# Nanobody design against a Fictibacillus HPr domain-containing protein

The target is an HPr domain-containing protein from Fictibacillus.

Target sequence: MKNISSRSYSANGKITAAKAMSILKTAHKYKNKVFISREGMTLPAQQLASLVSFFLTLKEGESFLVIAEGRDADAFLDHLHHQFQ

Starting nanobody, numbered sequentially: QVQLVESGGGLVQAGGSLRLSCAVSGRTLSTLIVGWFRQAPGKEREFVAGIVSLVDRSYVADSAKGRFTISRDNAKNSVYLQMDSLKPEDTALYYCAATVLGEEGNVRREEDYRYWGQGTQVTVSS

A model of the two together, with the target as the first chain:
């Protein structure tokens, strides 16, 4: 059953290019369509360069939204929770 | 605080159509997951359709697939449920519901919806 779920995360620490790659690989592994969003900017999480640019412009402690569409959307978002702790 | 006001319910013959409206205030649609649920007498409330306006994705329950369409109008901050080919089994009290994106929300899960309208009655006669 296809679902869509969302969760907010905080940039409490540097989000490196390696972490951005891990997020992208995890989204592909779960076969989820993923969007990332913050004030004034929403983009699909499909390409590493875009994801890195998104995170490089985040301020310390700034919240961002992840929206996952797919069968395992909740599991994907739970996995991400551990990566941003 | 999010407030939801449903309208457009009524009596219609089988095979007919109705359009339900949900006027949303307190937050813009782009910050919300909005869903339609229905409850027939003696039955549990069930998911009908939902929309995530920010990414323009919508979902319709299997029982309504091909007959119902959910849409939105950002300028009016409103969500619509177009119901076609209505059957007597569609008779129910229809609720608009919403929750804030980012608050661990799944579009189909009734328990994730924090804000609810009072409902609008749809009655489909034979």
């Amino acid at each position: 059953m296809k679902n869509i779920s969302s969760r907010s995360y905080s940039a409490n620490g540097k989000i490196t290019a390696a972490k951005a790659m891990s997020i992208l690989k995890t989204a592909h592994k779960y076969k989820n369509k993923v969007f990332i969003s913050r004030e004034g900017m929403t983009l699909p999480a499909q390409q590493l360069a875009s994801l890195v640019s998104f995170f490089l412009t985040l301020k310390e402690g700034e919240s961002f939204l992840v929206i996952a569409e797919g069968r395992d959307a909740d599991a994907f978002l739970d996995h991400l929770h551990h990566q941003f702790q | 605080q999010v407030q939801l006001v449903e309208s457009g319910g009524g009596l219609v013959q089988a095979g007919g159509s109705l359009r339900l409206s949900c006027a949303v205030s307190g937050r813009t649609l782009s910050t919300l997951i909005v869903g339609w649920f229905r409850q027939a007498p003696g039955k549990e409330r069930e998911f009908v359709a939902g929309i995530v306006s920010l990414v323009d994705r919508s979902y319709v329950a299997d029982s309504a697939k091909g007959r119902f369409t959910i849409s939105r109008d950002n300028a009016k901050n409103s969500v619509y449920l177009q119901m076609d080919s209505l059957k007597p089994e569609d008779t129910a009290l229809y609720y608009c519901a919403a929750t804030v994106l980012g608050e661990e929300g799944n579009v189909r899960r009734e328990e994730d919806y924090r804000y609810w309208g009072q409902g609008t009655q749809v009655t489909v006669s034979s």

All structures and binding effects described here are predicted by computation, not measured.

## 1. Y59F/G105M

The binder's Tyr59 (CDR2) contacts target Lys2 and Ile4 and hydrogen-bonds to Glu69, while Gly105 (CDR3) pairs with the backbone of target Ser6. Predicted binding is reduced, so the starting design remains the template. Met105 keeps the pairing but adds nothing. Phe59, lacking the hydroxyl, loses Glu69. Either change could be responsible.

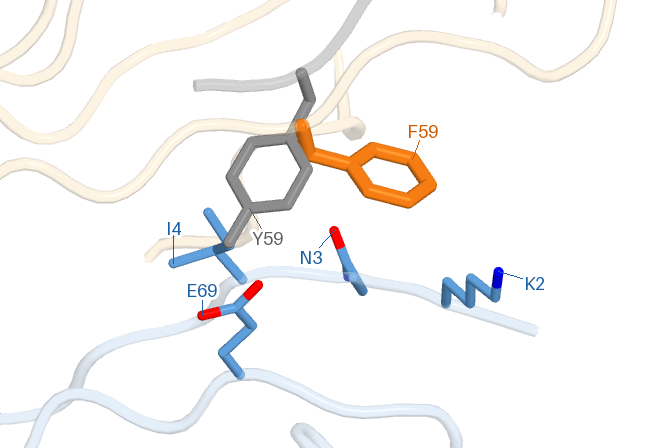
Y59F near target Lys2, Ile4 and Glu69, with the old side chain gray, the new one orange and the target's residues blue. Here and below, any dashes link polar atoms that lie close in one sampled model; the discussion ignores those that don't recur across predictions.

## 2. V55M/R109K

Val55 (CDR2) rests against target Phe35 and Ile67, and Arg109 (CDR3) forms a salt bridge with Asp74. The variant is expected to be a weaker binder and is dropped. Lys109 preserves the bridge and Met55 also reaches target Thr42, but binder Leu101 loses target Leu65. The longer methionine may shift the fit.

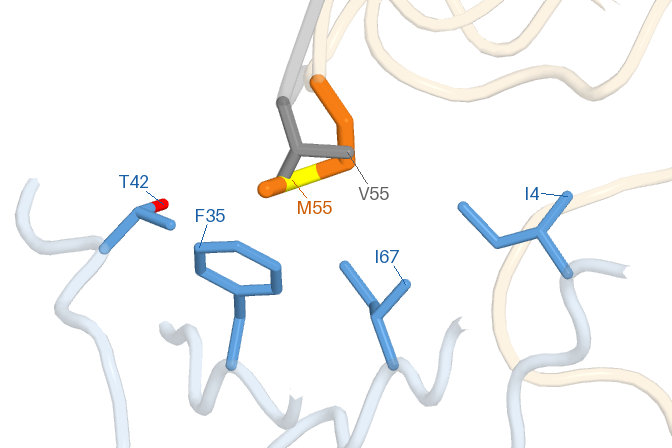
V55M with target Phe35, Thr42 and Ile67.

## 3. R57W/V107P

Arg57 (CDR2) lies against target Ile4 and Lys33 and forms a salt bridge with Glu69. Val107 (CDR3) meets target Ile4 through both side chain and backbone. The pair is computed to be highly unfavorable and is discarded. No reliable binding arrangement emerges, plausibly because tryptophan cannot form the bridge and proline has no backbone NH to donate.

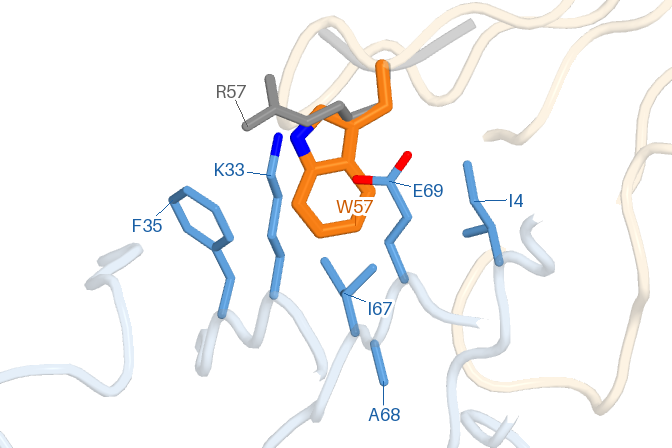
R57W with target Ile4, Lys33, Phe35 and Glu69.

## 4. G105I/V107W

Gly105 and Val107 pair with the backbones of target Ser6 and Ile4. The predicted effect is negative, and the template stays. Both pairings disappear: the Ile105 backbone bonds to target Ser5 instead, and Trp107 lies against Asn3 and Ile4. The added bulk probably pushes CDR3 out of alignment with this strand.

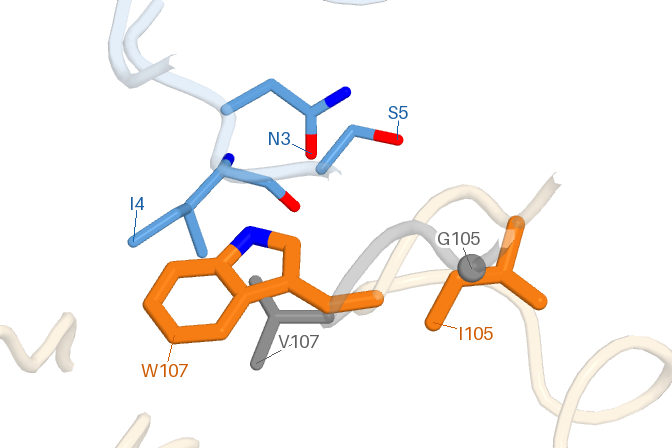
G105I/V107W with target Asn3, Ile4 and Ser5.

## 5. V52Q/G105I

Val52 (CDR2) contacts target Ile4, and Gly105 bonds to the Ser6 backbone. These changes are expected to reduce affinity sharply and are not kept. The binder cannot be placed with confidence. A polar glutamine against Ile4, crowding at position 105, or both may be the cause.

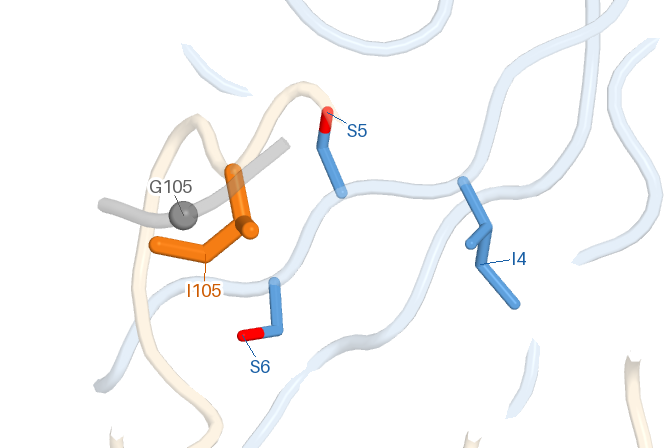
G105I overlaid on the template's pose, with target Ile4, Ser5 and Ser6.

## 6. I33T/N106D

Ile33 (CDR1) grazes target Ser6. Asn106 (CDR3) touches target Asn3 and hydrogen-bonds to Ser5 and Asp74. Predicted binding is reduced, and neither change is retained. Thr33 makes no lasting contact. Asp106 bonds only to Asn3 and brings a negative charge near Asp74, likely replacing attraction with repulsion.

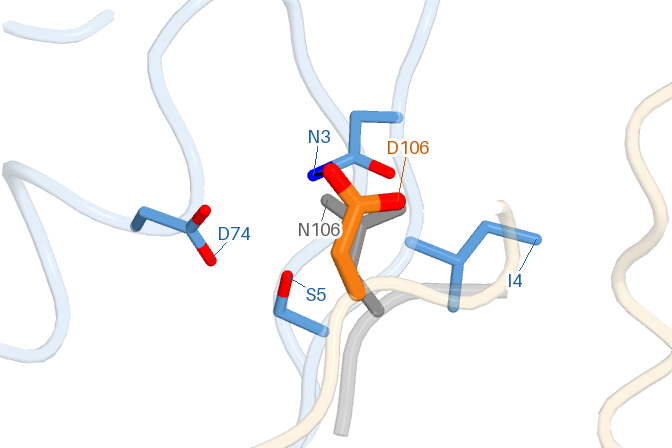
N106D with target Asn3, Ser5 and Asp74.

## 7. G102Y/E104R

In CDR3, Gly102 makes backbone hydrogen bonds to target Ser6 and Ser8, while Glu104 pairs with Ser6 and touches Arg7. The variant is expected to be a stronger binder and becomes the template. Tyr102 covers target Ser8, Ser63, Phe64 and Leu65. Arg104 forms salt bridges with Asp74 and Asp78, despite sitting near the like-charged Arg7. Either the added surface or the charge pairing could explain the gain.

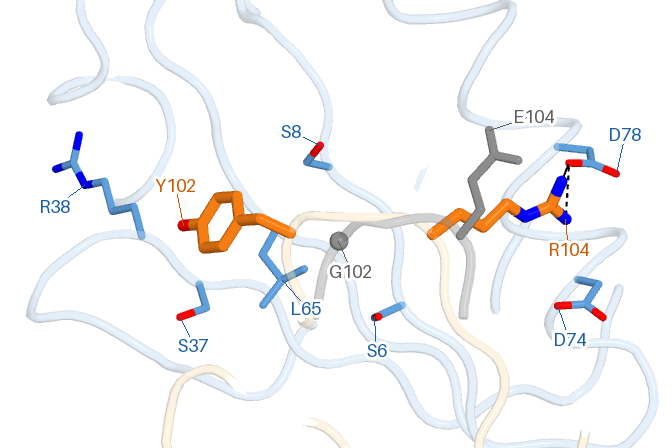
G102Y/E104R with target Ser8, Leu65, Asp74 and Asp78.

## 8. N106D/V107I

Asn106 now hydrogen-bonds to target Asn3, Ser5 and Asp74, and Val107 holds Ile4. The combination is computed to be unfavorable and is set aside. Ile107 keeps valine's contacts, although binder Val52, Arg57 and Tyr59 lose Ile4. Asp106 again gives up Ser5 and faces Asp74 with a like charge, making it the likelier cause.

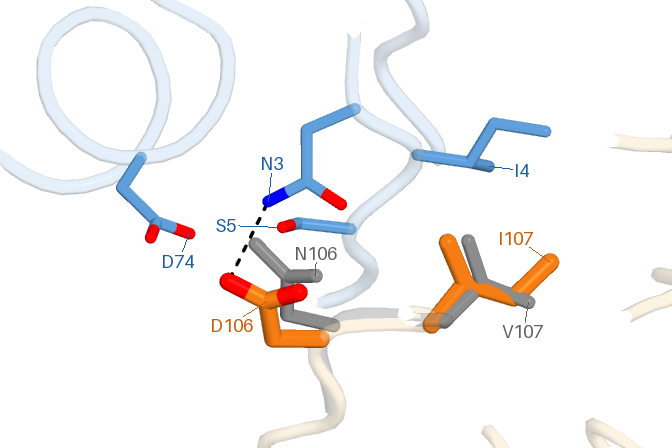
N106D/V107I with target Asn3, Ile4, Ser5 and Asp74.

## 9. R104N

Arg104 bridges to target Asp74 and Asp78, close to Arg7. Predicted binding is essentially unchanged, and arginine stays. Asn104 touches Arg7 and hydrogen-bonds to target Ser8. The salt bridges therefore seem replaceable, perhaps because new bonds and relief from repulsion offset their loss.

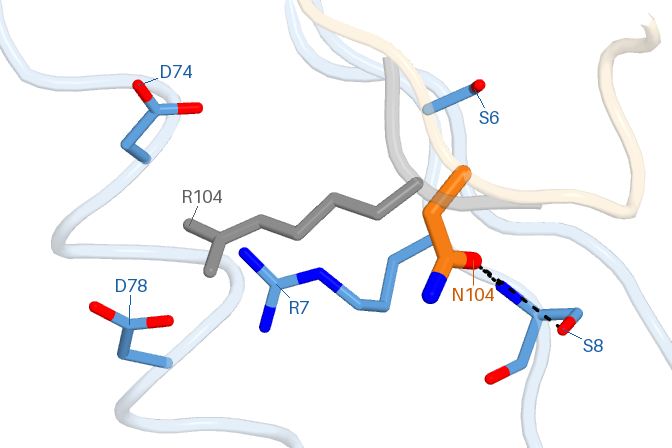
R104N with target Arg7, Ser8, Asp74 and Asp78.

## 10. Y102H/N106Y

Tyr102 covers target Ser8 and Ser63 through Leu65, and Asn106 bonds to Asn3, Ser5 and Asp74. The predicted effect is strongly negative, so the template stands. His102 only brushes the target. Tyr106 keeps the Asp74 bond but loses those to Asn3 and Ser5, and binder Gly105 unpairs from Ser6. A large ring at 106 may pry the loop away.

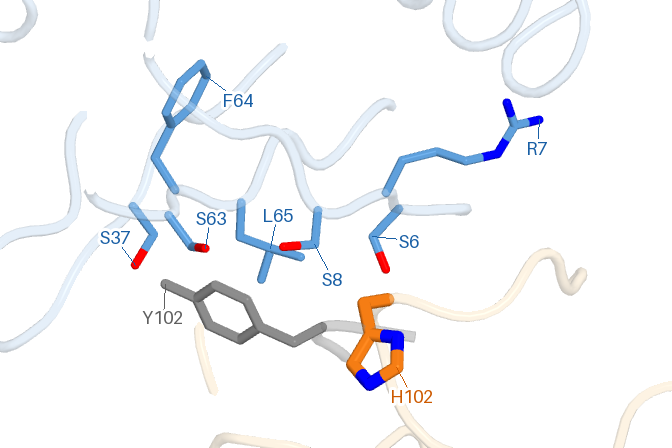
Y102H with target Ser6, Ser8 and Leu65.

## 11. Y102H

Here only Tyr102, the ring over target Ser8 and Leu65, changes. Predicted binding is about the same, and tyrosine is retained. His102 keeps both contacts and the backbone bond to Ser8, so a smaller ring appears sufficient. This points to N106Y, alone or in combination, as the problem in step 10.

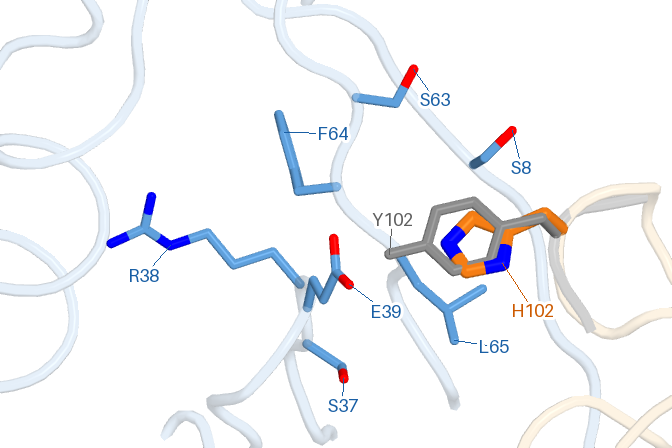
Y102H with target Ser8, Ser63, Phe64 and Leu65.

## 12. V107K

Val107 lies against target Ile4 and pairs with its backbone. Lysine is expected to reduce affinity greatly and is not adopted. It still touches Ile4, but the pairing is lost, as is binder Tyr59's bond to target Glu69. A charged side chain probably suits this hydrophobic spot poorly.

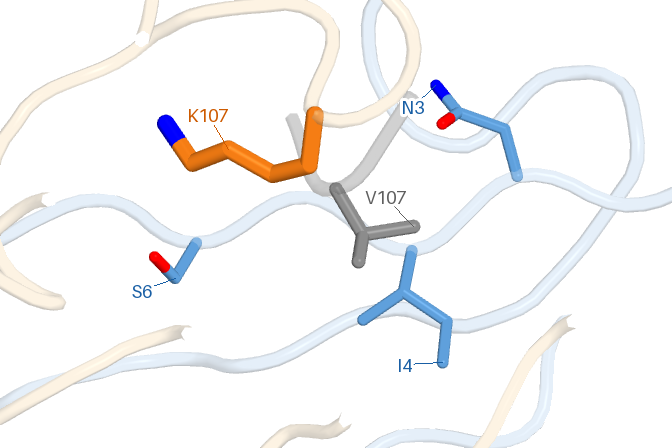
V107K with target Asn3, Ile4 and Ser6.

## 13. I33M

Ile33 makes only glancing contact with target Ser6. Predicted binding is improved, and Met33 joins the template. Its flexible side chain lightly touches target Ile4, Ser5 and Ser6, perhaps filling a gap. The contacts do not fully explain the gain, since binder Tyr59 also loses its bond to Glu69.

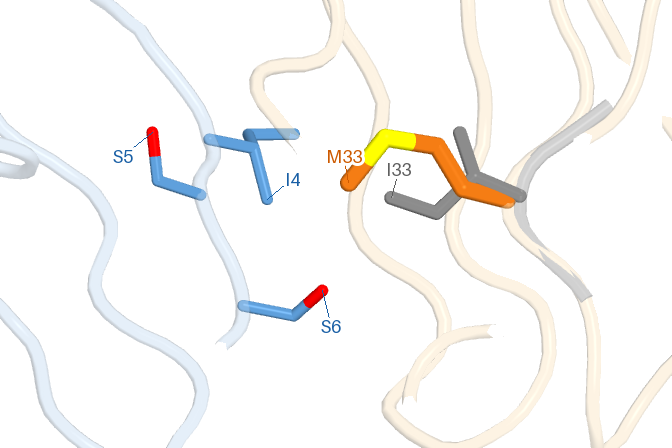
I33M with target Ile4, Ser5 and Ser6.

## 14. L101N

Leu101 (CDR3) rests on target Ser6 and Leu65, and its backbone bonds to Ser6. The variant is expected to be a much weaker binder, so leucine remains. Asn101 loses the bond and only skims both residues. Hydrophobic contact with Leu65 likely helps anchor the loop.

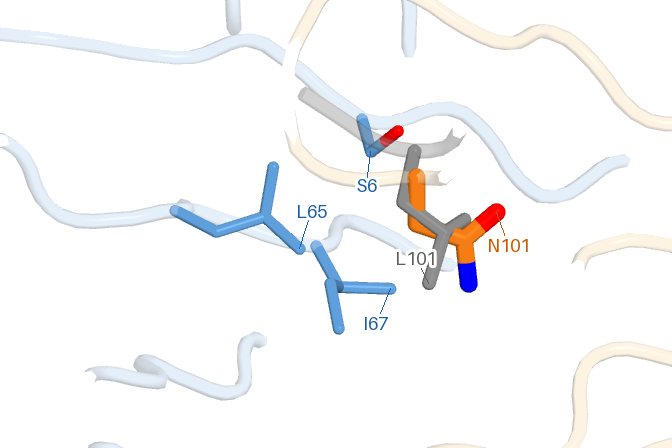
L101N with target Ser6, Leu65 and Ile67.

## 15. Y102F/V107R

Tyr102 covers the target patch around Ser8 and Leu65, and Val107 holds Ile4. This step is computed to be very unfavorable and is not carried forward. Phe102 retains only its backbone bond to Ser8. Arg107 keeps valine's contacts, but binder Gly105 unpairs from Ser6. Given step 12, a charge at 107 is suspect, though phenylalanine may contribute.

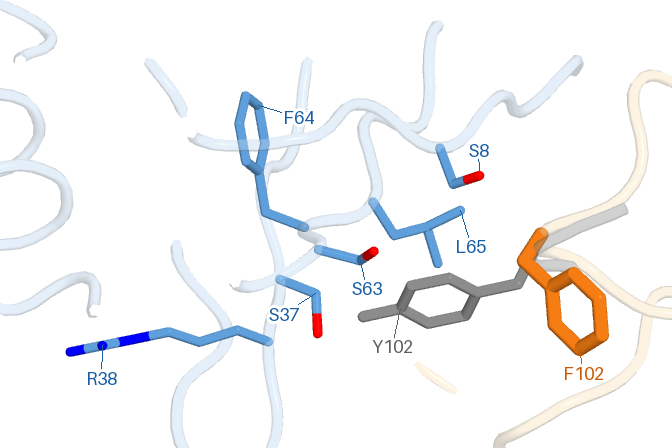
Y102F with target Ser8, Phe64 and Leu65.

## 16. T99R/V107L

Thr99 (CDR3) has no persistent target contact, while Val107 touches and pairs with target Ile4. The changes are expected to enhance affinity, and both are kept. Arg99 hydrogen-bonds to target Ser6. Leu107 preserves the Ile4 contacts and adds a backbone bond to Asn3, while binder Met33 and Tyr59 close in on Ile4. Arginine's reach and snugger hydrophobic packing may both help.

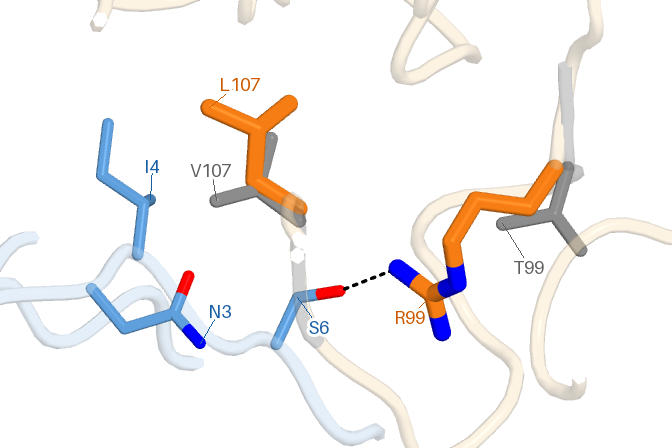
T99R/V107L with target Asn3, Ile4 and Ser6.

## The resulting design

The best design carries I33M/T99R/G102Y/E104R/V107L. It is expected to be a much stronger binder than the starting nanobody, and its interface is modelled with confidence.

Final sequence: QVQLVESGGGLVQAGGSLRLSCAVSGRTLSTLMVGWFRQAPGKEREFVAGIVSLVDRSYVADSAKGRFTISRDNAKNSVYLQMDSLKPEDTALYYCAARVLYERGNLRREEDYRYWGQGTQVTVSS

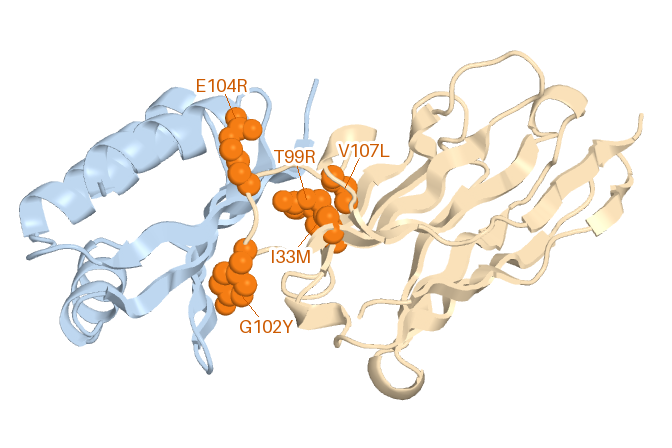
The final complex, with the target pale blue, the binder pale orange and the changed side chains as orange spheres.

## What this target wants

The predictions favor a CDR3 that runs along the target's N-terminal strand, with binder positions 107, 105 and 102 pairing with the backbones of Ile4, Ser6 and Ser8. Target Ile4 is best surrounded by the nonpolar surfaces of Met33, Val52, Tyr59 and a medium aliphatic residue such as Leu107. Target Leu65 favors leucine at 101 and a tyrosine or histidine ring at 102, while Val55 covers target Phe35 and Ile67.

Among the polar contacts, binder Asn106 suits target Asn3 and Asp74, Arg99 reaches Ser6, and Arg108 holds the N-terminus. Arg57 and Arg109 pair with target Glu69 and Asp74. Position 104 accepts arginine or asparagine.

The clearest predicted penalties come from lysine at 107 and asparagine at 101. Evidence from paired changes also argues against aspartate or tyrosine at 106, bulk at 105, and proline, tryptophan or arginine at 107.